The target was acyl carrier protein from Mesangiospermae.

Target sequence: MASLFTTSVTHLPSRLTSTQFTMAEPETLKIVQTTIAKQLSIDDDETTVAPATKFVDLGADSLDTVEILMALEEQFGVSIGESGAENISTVQDAADQIQKVKAADA

Starting antibody Fv, numbered sequentially along each chain: VH: QVQLVQSGAEVKKPGSSVKVSCKASGGTFSRKATHWVRQAPGQGLEWMGGIILLLGTEDYNQRFKGRVTITADESTSTAYMELSSLRSEDTAVYYCARSRRIGRGSDLVAYWGQGTLVTVSS VL: DIVMTQTPLSLSVTPGQPASISCRSSQSFVYGNRESKLHWYLQKPGQSPQLLIYFVSNRYSGVPDRFSGSGSGTDFTLKISRVEAEDVGVYYCMQQRQDILTFGQGTKLEIK

Backbone model:
Amino acid sequence: MASLFTTSVTHLPSRLTSTQFTMAEPETLKIVQTTIAKQLSIDDDETTVAPATKFVDLGADSLDTVEILMALEEQFGVSIGESGAENISTVQDAADQIQKVKAADA
Amino acid sequence: QVQLVQSGAEVKKPGSSVKVSCKASGGTFSRKATHWVRQAPGQGLEWMGGIILLLGTEDYNQRFKGRVTITADESTSTAYMELSSLRSEDTAVYYCARSRRIGRGSDLVAYWGQGTLVTVSS
Amino acid sequence: DIVMTQTPLSLSVTPGQPASISCRSSQSFVYGNRESKLHWYLQKPGQSPQLLIYFVSNRYSGVPDRFSGSGSGTDFTLKISRVEAEDVGVYYCMQQRQDILTFGQGTKLEIK
Repeated sequence: MASLFTTSVTHLPSRLTSTQFTMAEPETLKIVQTTIAKQLSIDDDETTVAPATKFVDLGADSLDTVEILMALEEQFGVSIGESGAENISTVQDAADQIQKVKAADA
Repeated sequence: QVQLVQSGAEVKKPGSSVKVSCKASGGTFSRKATHWVRQAPGQGLEWMGGIILLLGTEDYNQRFKGRVTITADESTSTAYMELSSLRSEDTAVYYCARSRRIGRGSDLVAYWGQGTLVTVSS
Repeated sequence: DIVMTQTPLSLSVTPGQPASISCRSSQSFVYGNRESKLHWYLQKPGQSPQLLIYFVSNRYSGVPDRFSGSGSGTDFTLKISRVEAEDVGVYYCMQQRQDILTFGQGTKLEIK
């Protein structure tokens, strides 16, 4: 009874309601962090270019942010549309959007 | 080569509004910044604001205190600047300017429209 | 607020002679190892501004090599090694900081 199991069901359903949004895999996040650091001429330090870090806090203006997104598109062979780009403010946001578009591009 | 073509000269009364258009040819319109810069007679260049459609970002010179609204329409590749509550000191030539990518990771304001004279007089 | 101060505000030069224009920013803005977003524009009589120098020292496409830019921090200079009649107009420095563009007052160059 308790064996079940139910435990497994409880842990899973929260993600079913948002399965249309994909969290980035660790490898995708690392590549995104490295690409952003290169684009902004920042030493690749996970403390500096952390998942929660906002682009503005790295000194990126809007044109820099567009260049970052273009570099990521080239790196992953995908295209980010306007609706996806408007939701991107942190390193994690960029990684998650890349992961989402990769899954949809198949 | 990007070309920026602006709408024609306008004569306006104080207290009214003006909307200037800037049509771009070529390039990826939503991924480029469009800025508006004005120049009063005999004066220097004054930045008013800018927009990037891809990011949904809009930035304004606070000197205008919300009198300026910048918009863009990707389907027509046209940016707009609307200045409300016009005053005589708003008499100026209004330029649109657009970013150009000139190298890896470099993007800068390089293309300019021909300018639009807006005259505010009673 | 950033203020860009140009000196001189007016310059009268004999053809073939050098010219030098200074631009000073009230505030330095540099992130990491990135170059200053400091650019120079020329507005010829009756024309729209045109990009001349970008990122302090790079000549834009089609700009003659008699134009050069230099500087760092808050102090920047545009030099014309040999002024020609076609160089007349108003020169502006412009600093891009975040998404804000700030122009200097302009320097009018005339032929003596």

All structures and binding outcomes described here were computed rather than measured.

## Trial 1: Heavy-chain L54H and light-chain Q98M

Heavy-chain Leu54, in CDR-H2, lay against target Val66, Glu82 and Ala85, whereas light-chain Gln98, in CDR-L3, only grazed target Asp61. The binder with L54H and Q98M was predicted to underperform the starting design, which remained the current lead. No reliable pose emerged. A polar histidine may have suited the valine and alanine less well than leucine did, but the effects of the two substitutions could not be separated.

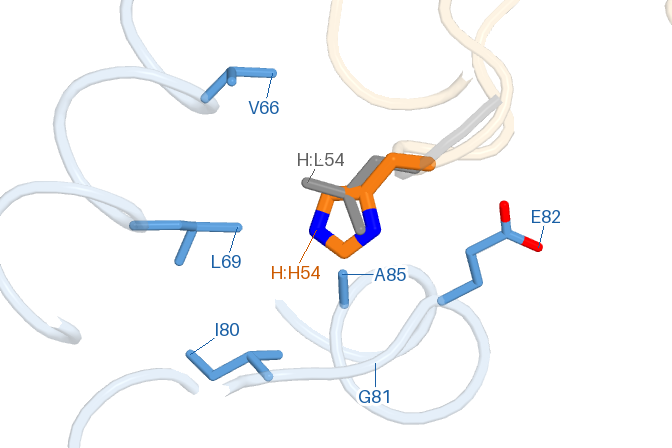
Heavy-chain L54H laid onto the earlier design's pose, with the old side chain gray, the new one orange, and target residues including Val66, Glu82 and Ala85 blue. Throughout, dashed lines are the polar contacts of just the one model drawn; only those that persist from model to model count as bonds in the text.

## Trial 2: Heavy-chain I52D and D59N

In CDR-H2, heavy-chain Ile52 touched target Ser62, Leu63 and Val66, while heavy-chain Asp59 had no persistent target contact. Were the binder to take on I52D and D59N, the predicted result would be a loss of binding, so neither was kept. The variant could not be placed with confidence. Putting a carboxylate against a largely nonpolar patch on an acidic target was a plausible cause, although D59N may have contributed.

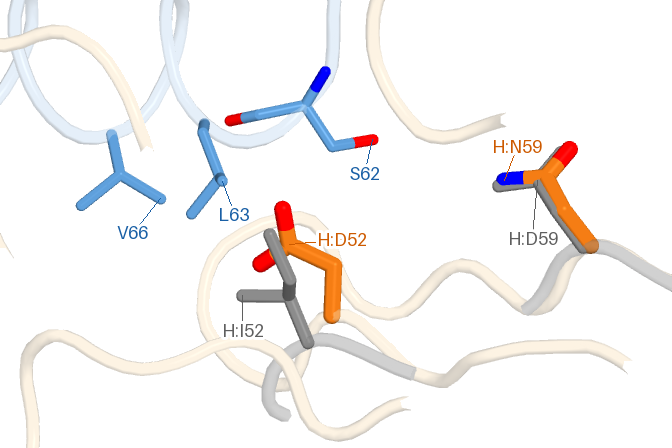
Heavy-chain I52D and D59N laid onto the earlier design's pose, with target Ser62, Leu63 and Val66.

## Trial 3: Heavy-chain L55M

Heavy-chain Leu55, also in CDR-H2, rested on the target helix at Ser62, Thr65 and Val66. When L55M was modeled, it appeared to leave binding essentially unaffected, and the current lead stood. The new contacts were uncertain, but methionine, being nonpolar and similar in size, could probably cover much the same surface as leucine.

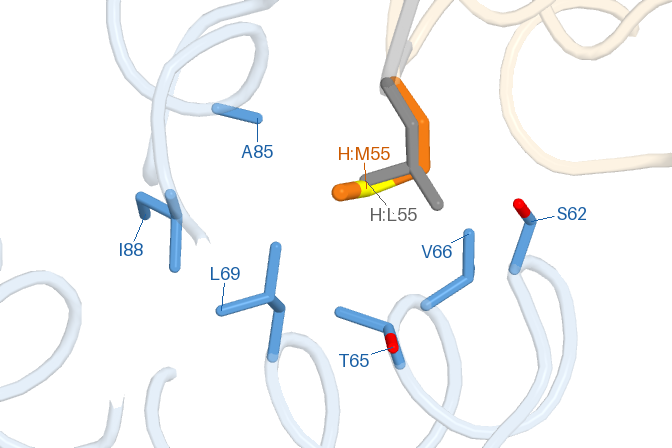
Heavy-chain L55M with target residues including Ser62, Thr65 and Val66.

## Trial 4: Light-chain Y31N

Light-chain Tyr31, in CDR-L1, leaned on a target loop at Leu58 and Gly59. The binder with Y31N was predicted to underperform the current lead and was set aside. Without a dependable pose, the cause remained open. A small polar amide may have been a poor replacement for the ring, either in covering the target or in supporting the shape of CDR-L1.

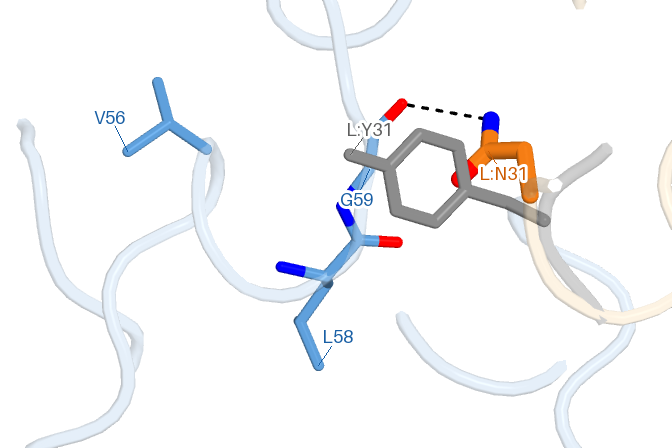
Light-chain Y31N with target Val56, Leu58 and Gly59.

## Trial 5: Heavy-chain K32F

Heavy-chain Lys32 sat in CDR-H1 without consistently touching the target. With K32F, the computed result was an improvement in binding, and this variant became the current lead.

Phenylalanine made no lasting target contact either. Elsewhere, light-chain Arg34 gained a hydrogen bond to the backbone of target Leu58 and packing against target Gly59. The benefit was therefore probably indirect, perhaps because the aromatic ring steadied the antibody's own loops, but the contacts did not establish a mechanism.

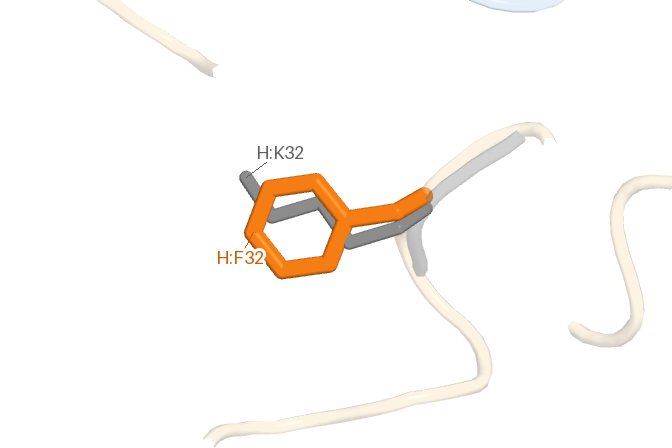
Heavy-chain K32F, with no target residue near enough to be drawn.

## Trial 6: Heavy-chain I52V

The substitution I52V shortened heavy-chain Ile52, which spanned target Ser62, Leu63 and Val66. The resulting binder roughly matched the current lead in predicted binding, and isoleucine was retained. Valine kept only the contact with target Ser62. The full reach of isoleucine thus seemed dispensable when the replacement was still branched and nonpolar.

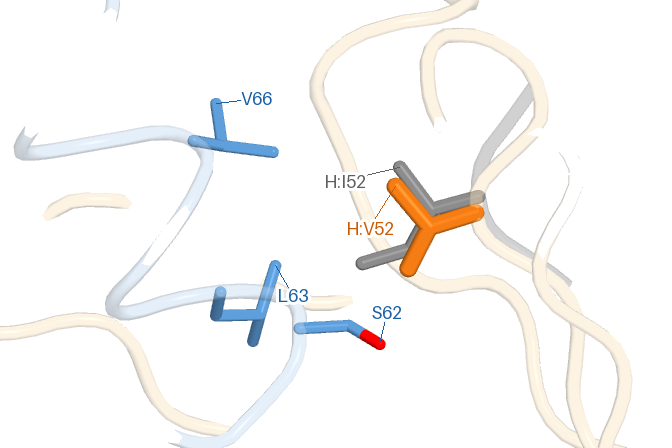
Heavy-chain I52V with target Ser62, Leu63 and Val66.

## Trial 7: Heavy-chain R31K

Heavy-chain Arg31, in CDR-H1, formed a salt bridge with target Glu73 and a hydrogen bond to the backbone of target Ile80. Were the binder to take on R31K, the expected result would be weaker binding, so arginine stayed. The variant's pose was unresolved. Because lysine preserved the charge, the loss suggested that arginine's longer reach or its broad, hydrogen-bonding guanidinium group mattered.

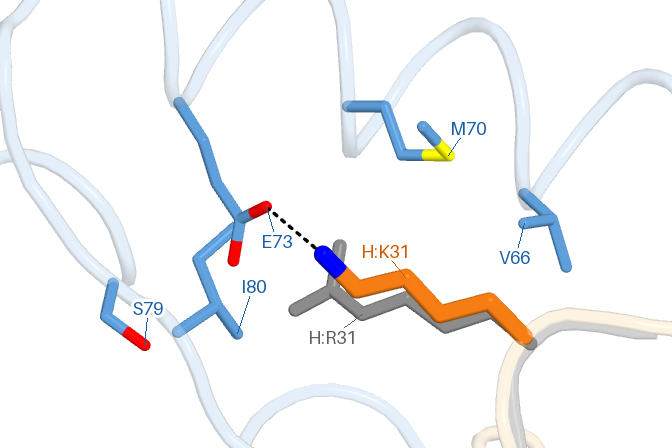
Heavy-chain R31K with target residues including Met70, Glu73 and Ile80.

## Trial 8: Heavy-chain T57S and S99L

In the current lead, heavy-chain Thr57 of CDR-H2 only brushed target Ser62, and heavy-chain Ser99 of CDR-H3 sat against target Leu63. Modeled together, T57S and S99L appeared to enhance binding, and both were carried forward.

The new Ser57 hydrogen-bonded to target Ser62, while Leu99, despite its size, scarcely met target Leu63. Heavy-chain Arg101 gained a salt bridge with target Asp64, and heavy-chain Arg31 and Arg100 gained packing against target Val66 and Met70, respectively. In exchange, heavy-chain Arg31 lost its hydrogen bond to target Ile80, and heavy-chain Arg101 and Asp107 lost their respective packing against target Met70 and Leu63. The gain may have come from this wider rearrangement, and neither substitution could be credited alone.

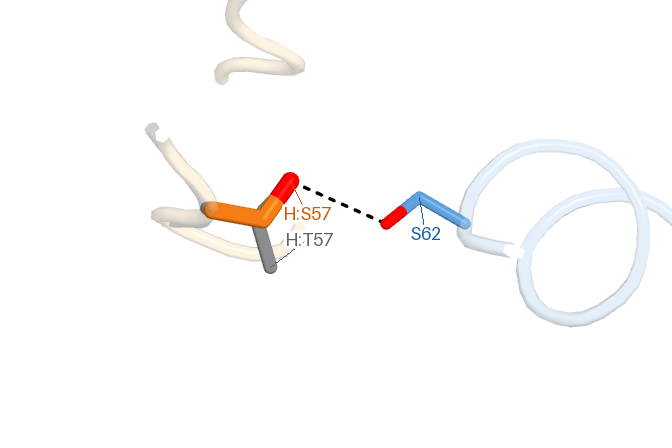
Heavy-chain T57S with target Ser62.

## Trial 9: Heavy-chain L55N

The substitution L55N put an amide where heavy-chain Leu55 had covered target Ser62, Thr65 and Val66. This binder was predicted to underperform the current lead by a wide margin and was dropped. Its contacts could not be assigned reliably. Since methionine had been tolerated, the likely problem was the loss of a nonpolar side chain long enough to cover this face of the helix.

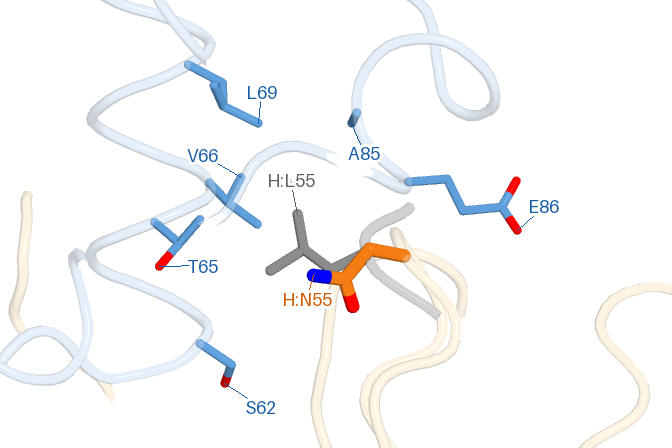
Heavy-chain L55N with target residues including Ser62, Thr65 and Val66.

## Trial 10: Light-chain K37N

Light-chain Lys37, in CDR-L1, formed salt bridges with target Asp61 and Asp64. With K37N, the computed result was a large loss of binding, and lysine was kept.

Asparagine made only glancing contact with target Asp61. Heavy-chain Ser57 also lost its hydrogen bond to target Ser62, and light-chain Tyr31 lost both a hydrogen bond to the backbone of target Asp57 and its packing against target Leu58. A short, neutral side chain could not offset the paired carboxylates, which probably loosened the surrounding interface as well.

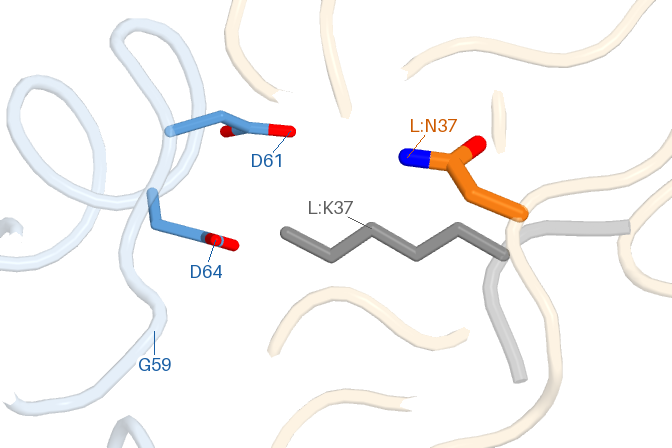
Light-chain K37N with target Gly59, Asp61 and Asp64.

## Trial 11: Heavy-chain L54V and light-chain Y31D

Heavy-chain Leu54 contacted target Val66, Glu82 and Ala85, while light-chain Tyr31 lay over target Leu58 and Gly59 and hydrogen-bonded to the backbone of target Asp57. When L54V and Y31D were modeled, they appeared to impair binding severely, and neither was adopted. No trustworthy pose was obtained. Valine may have been too short for its patch, and aspartate may have been repelled by the acidic target, but the share of each was unknown.

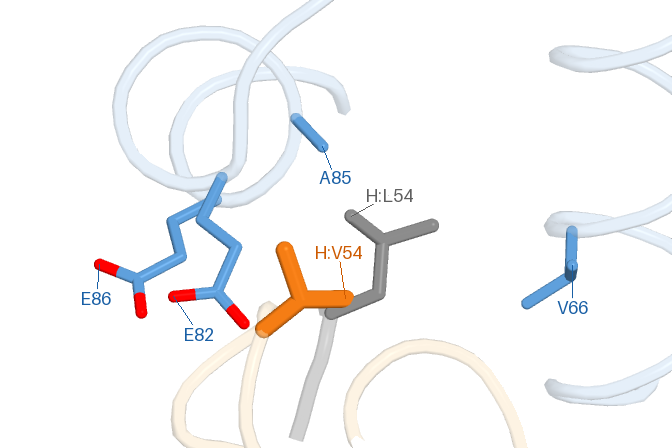
Heavy-chain L54V laid onto the earlier design's pose, with target Val66, Glu82, Ala85 and Glu86.

## Trial 12: Heavy-chain L55K

The substitution L55K introduced a positive charge where heavy-chain Leu55 met target Ser62, Thr65 and Val66. In the prediction, this binder fell far short of the current lead, which was retained. Although its placement was uncertain, the result agreed with a preference for nonpolar side chains here. Even on an acidic target, a lysine can be costly if it sheds water without finding a carboxylate partner.

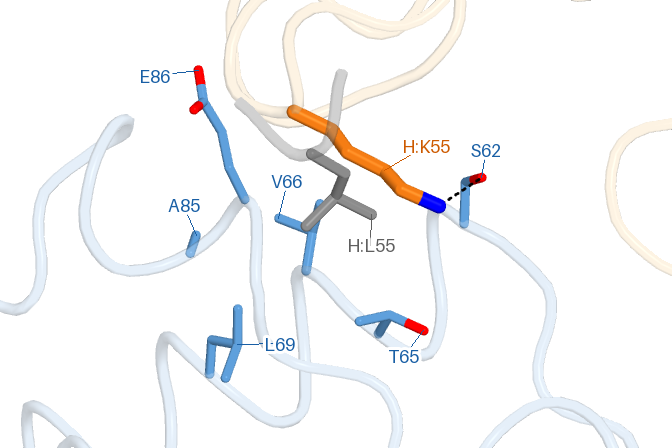
Heavy-chain L55K with target residues including Ser62, Thr65 and Val66.

## Trial 13: Heavy-chain L54F

Heavy-chain Leu54, still against target Val66, Glu82 and Ala85, was next exchanged for phenylalanine. The predicted result of L54F was a large improvement in binding, and the variant became the current lead.

The ring preserved leucine's contacts and also reached target Leu69 and Ile80. It probably filled a hydrophobic recess that leucine had only partly occupied. Heavy-chain Ser57 lost its hydrogen bond to target Ser62, a cost that the added packing apparently outweighed.

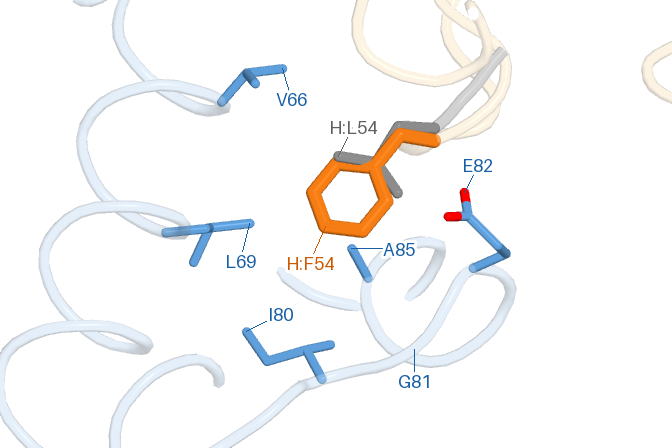
Heavy-chain L54F with target residues including Val66, Leu69, Ile80 and Ala85.

## Trial 14: Light-chain Y31P

Light-chain Tyr31 still engaged the backbone of target Asp57 and rested on target Leu58 and Gly59. When Y31P was modeled, it appeared to leave binding about the same, and tyrosine stayed.

Proline had no stable target contact. Light-chain Arg34 lost its interactions with target Leu40, Gly59 and Asp64, while light-chain Lys37 gained packing against target Asp61. The contacts did not explain why these losses cost so little. Proline's rigidity may have supported the loop in a way that asparagine and aspartate could not, although those were tried in earlier leads.

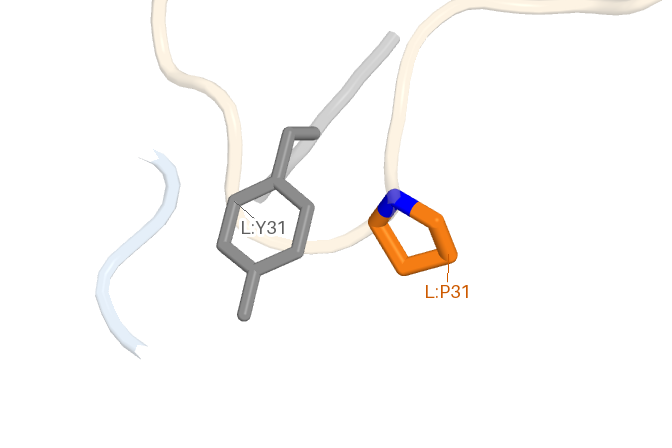
Light-chain Y31P, with the old binder laid onto the new pose and no target residue near enough to be drawn.

## Trial 15: Light-chain Q96R

Light-chain Gln96, in CDR-L3, hydrogen-bonded to target Asp61. The binder with Q96R was predicted to underperform the current lead and was not kept.

Arginine formed salt bridges with target Asp61 and Asp64 and touched target Leu63, but heavy-chain Arg101 lost its own bridge to target Asp64. These aspartates already had basic partners, so another bulky cation probably competed with them and crowded the site.

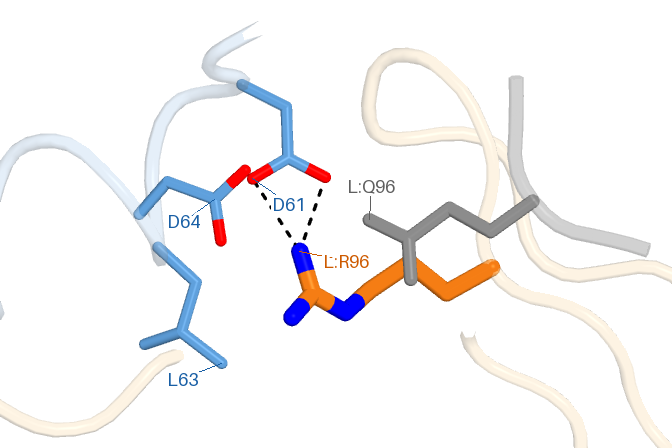
Light-chain Q96R with target Asp61, Leu63 and Asp64.

## Trial 16: Heavy-chain G105R

Heavy-chain Gly105, in CDR-H3, made marginal contact with target Glu67. Were the binder to take on G105R, the expected result would be no appreciable change in binding, so the current lead stood. Arginine found no regular partner on the target and presumably remained in solvent, where its charge added little.

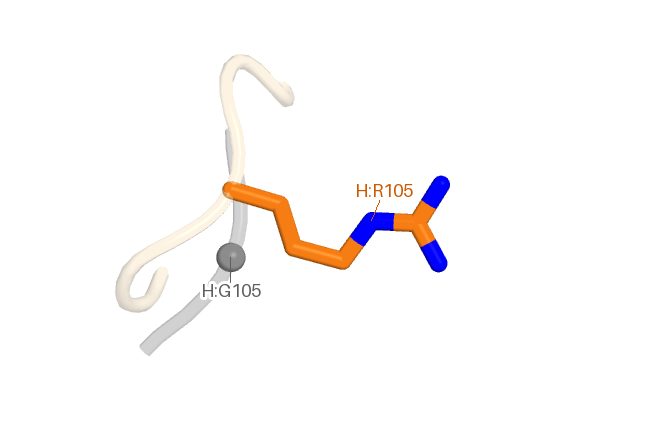
Heavy-chain G105R, with no target residue near enough to be drawn.

## What the target wanted from a binder

The best design overall came from trial 13 and carried heavy-chain K32F, L54F, T57S and S99L, with the light chain unchanged. Its predicted binding was far better than that of the starting design, and its interface was modeled with confidence.

Final sequence: VH: QVQLVQSGAEVKKPGSSVKVSCKASGGTFSRFATHWVRQAPGQGLEWMGGIILFLGSEDYNQRFKGRVTITADESTSTAYMELSSLRSEDTAVYYCARLRRIGRGSDLVAYWGQGTLVTVSS VL: DIVMTQTPLSLSVTPGQPASISCRSSQSFVYGNRESKLHWYLQKPGQSPQLLIYFVSNRYSGVPDRFSGSGSGTDFTLKISRVEAEDVGVYYCMQQRQDILTFGQGTKLEIK

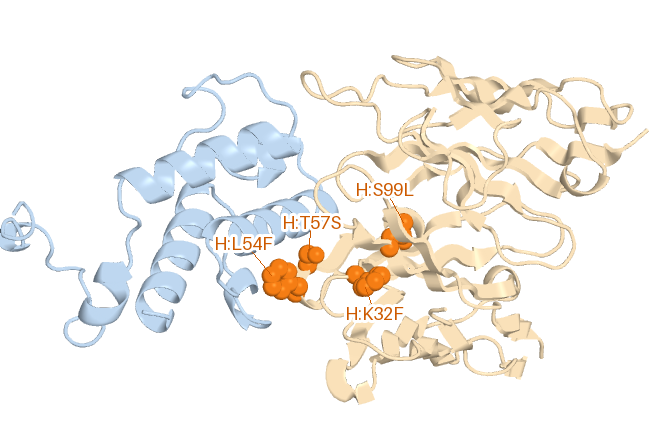
The whole final complex, with the target pale blue, the binder pale orange and the side chains that differ from the start shown as orange spheres.

The predictions favored nonpolar side chains over the surface around target Val66. Heavy-chain position 54 did best with phenylalanine, which reached target Leu69 and Ile80. Heavy-chain position 55 accepted leucine or methionine, and position 52 isoleucine or valine. Phenylalanine at heavy-chain position 32 seemed to help indirectly, and heavy-chain Ser57 and Leu99 were favored as a pair.

They also favored precisely placed partners for the target's acidic residues: light-chain Lys37 at target Asp61 and Asp64, heavy-chain Arg31 at target Glu73, and neutral light-chain Gln96 at target Asp61. Heavy-chain Arg101 and light-chain Arg34 completed the modeled network around target Asp64.

The choices to avoid, by these predictions, were asparagine or lysine at heavy-chain position 55, lysine at heavy-chain position 31, and asparagine at light-chain position 37. Small polar residues also looked unfavorable at light-chain position 31, where tyrosine or proline served. Extra positive charge brought no predicted benefit where it lacked a partner, and it was harmful where the target's carboxylates were already paired.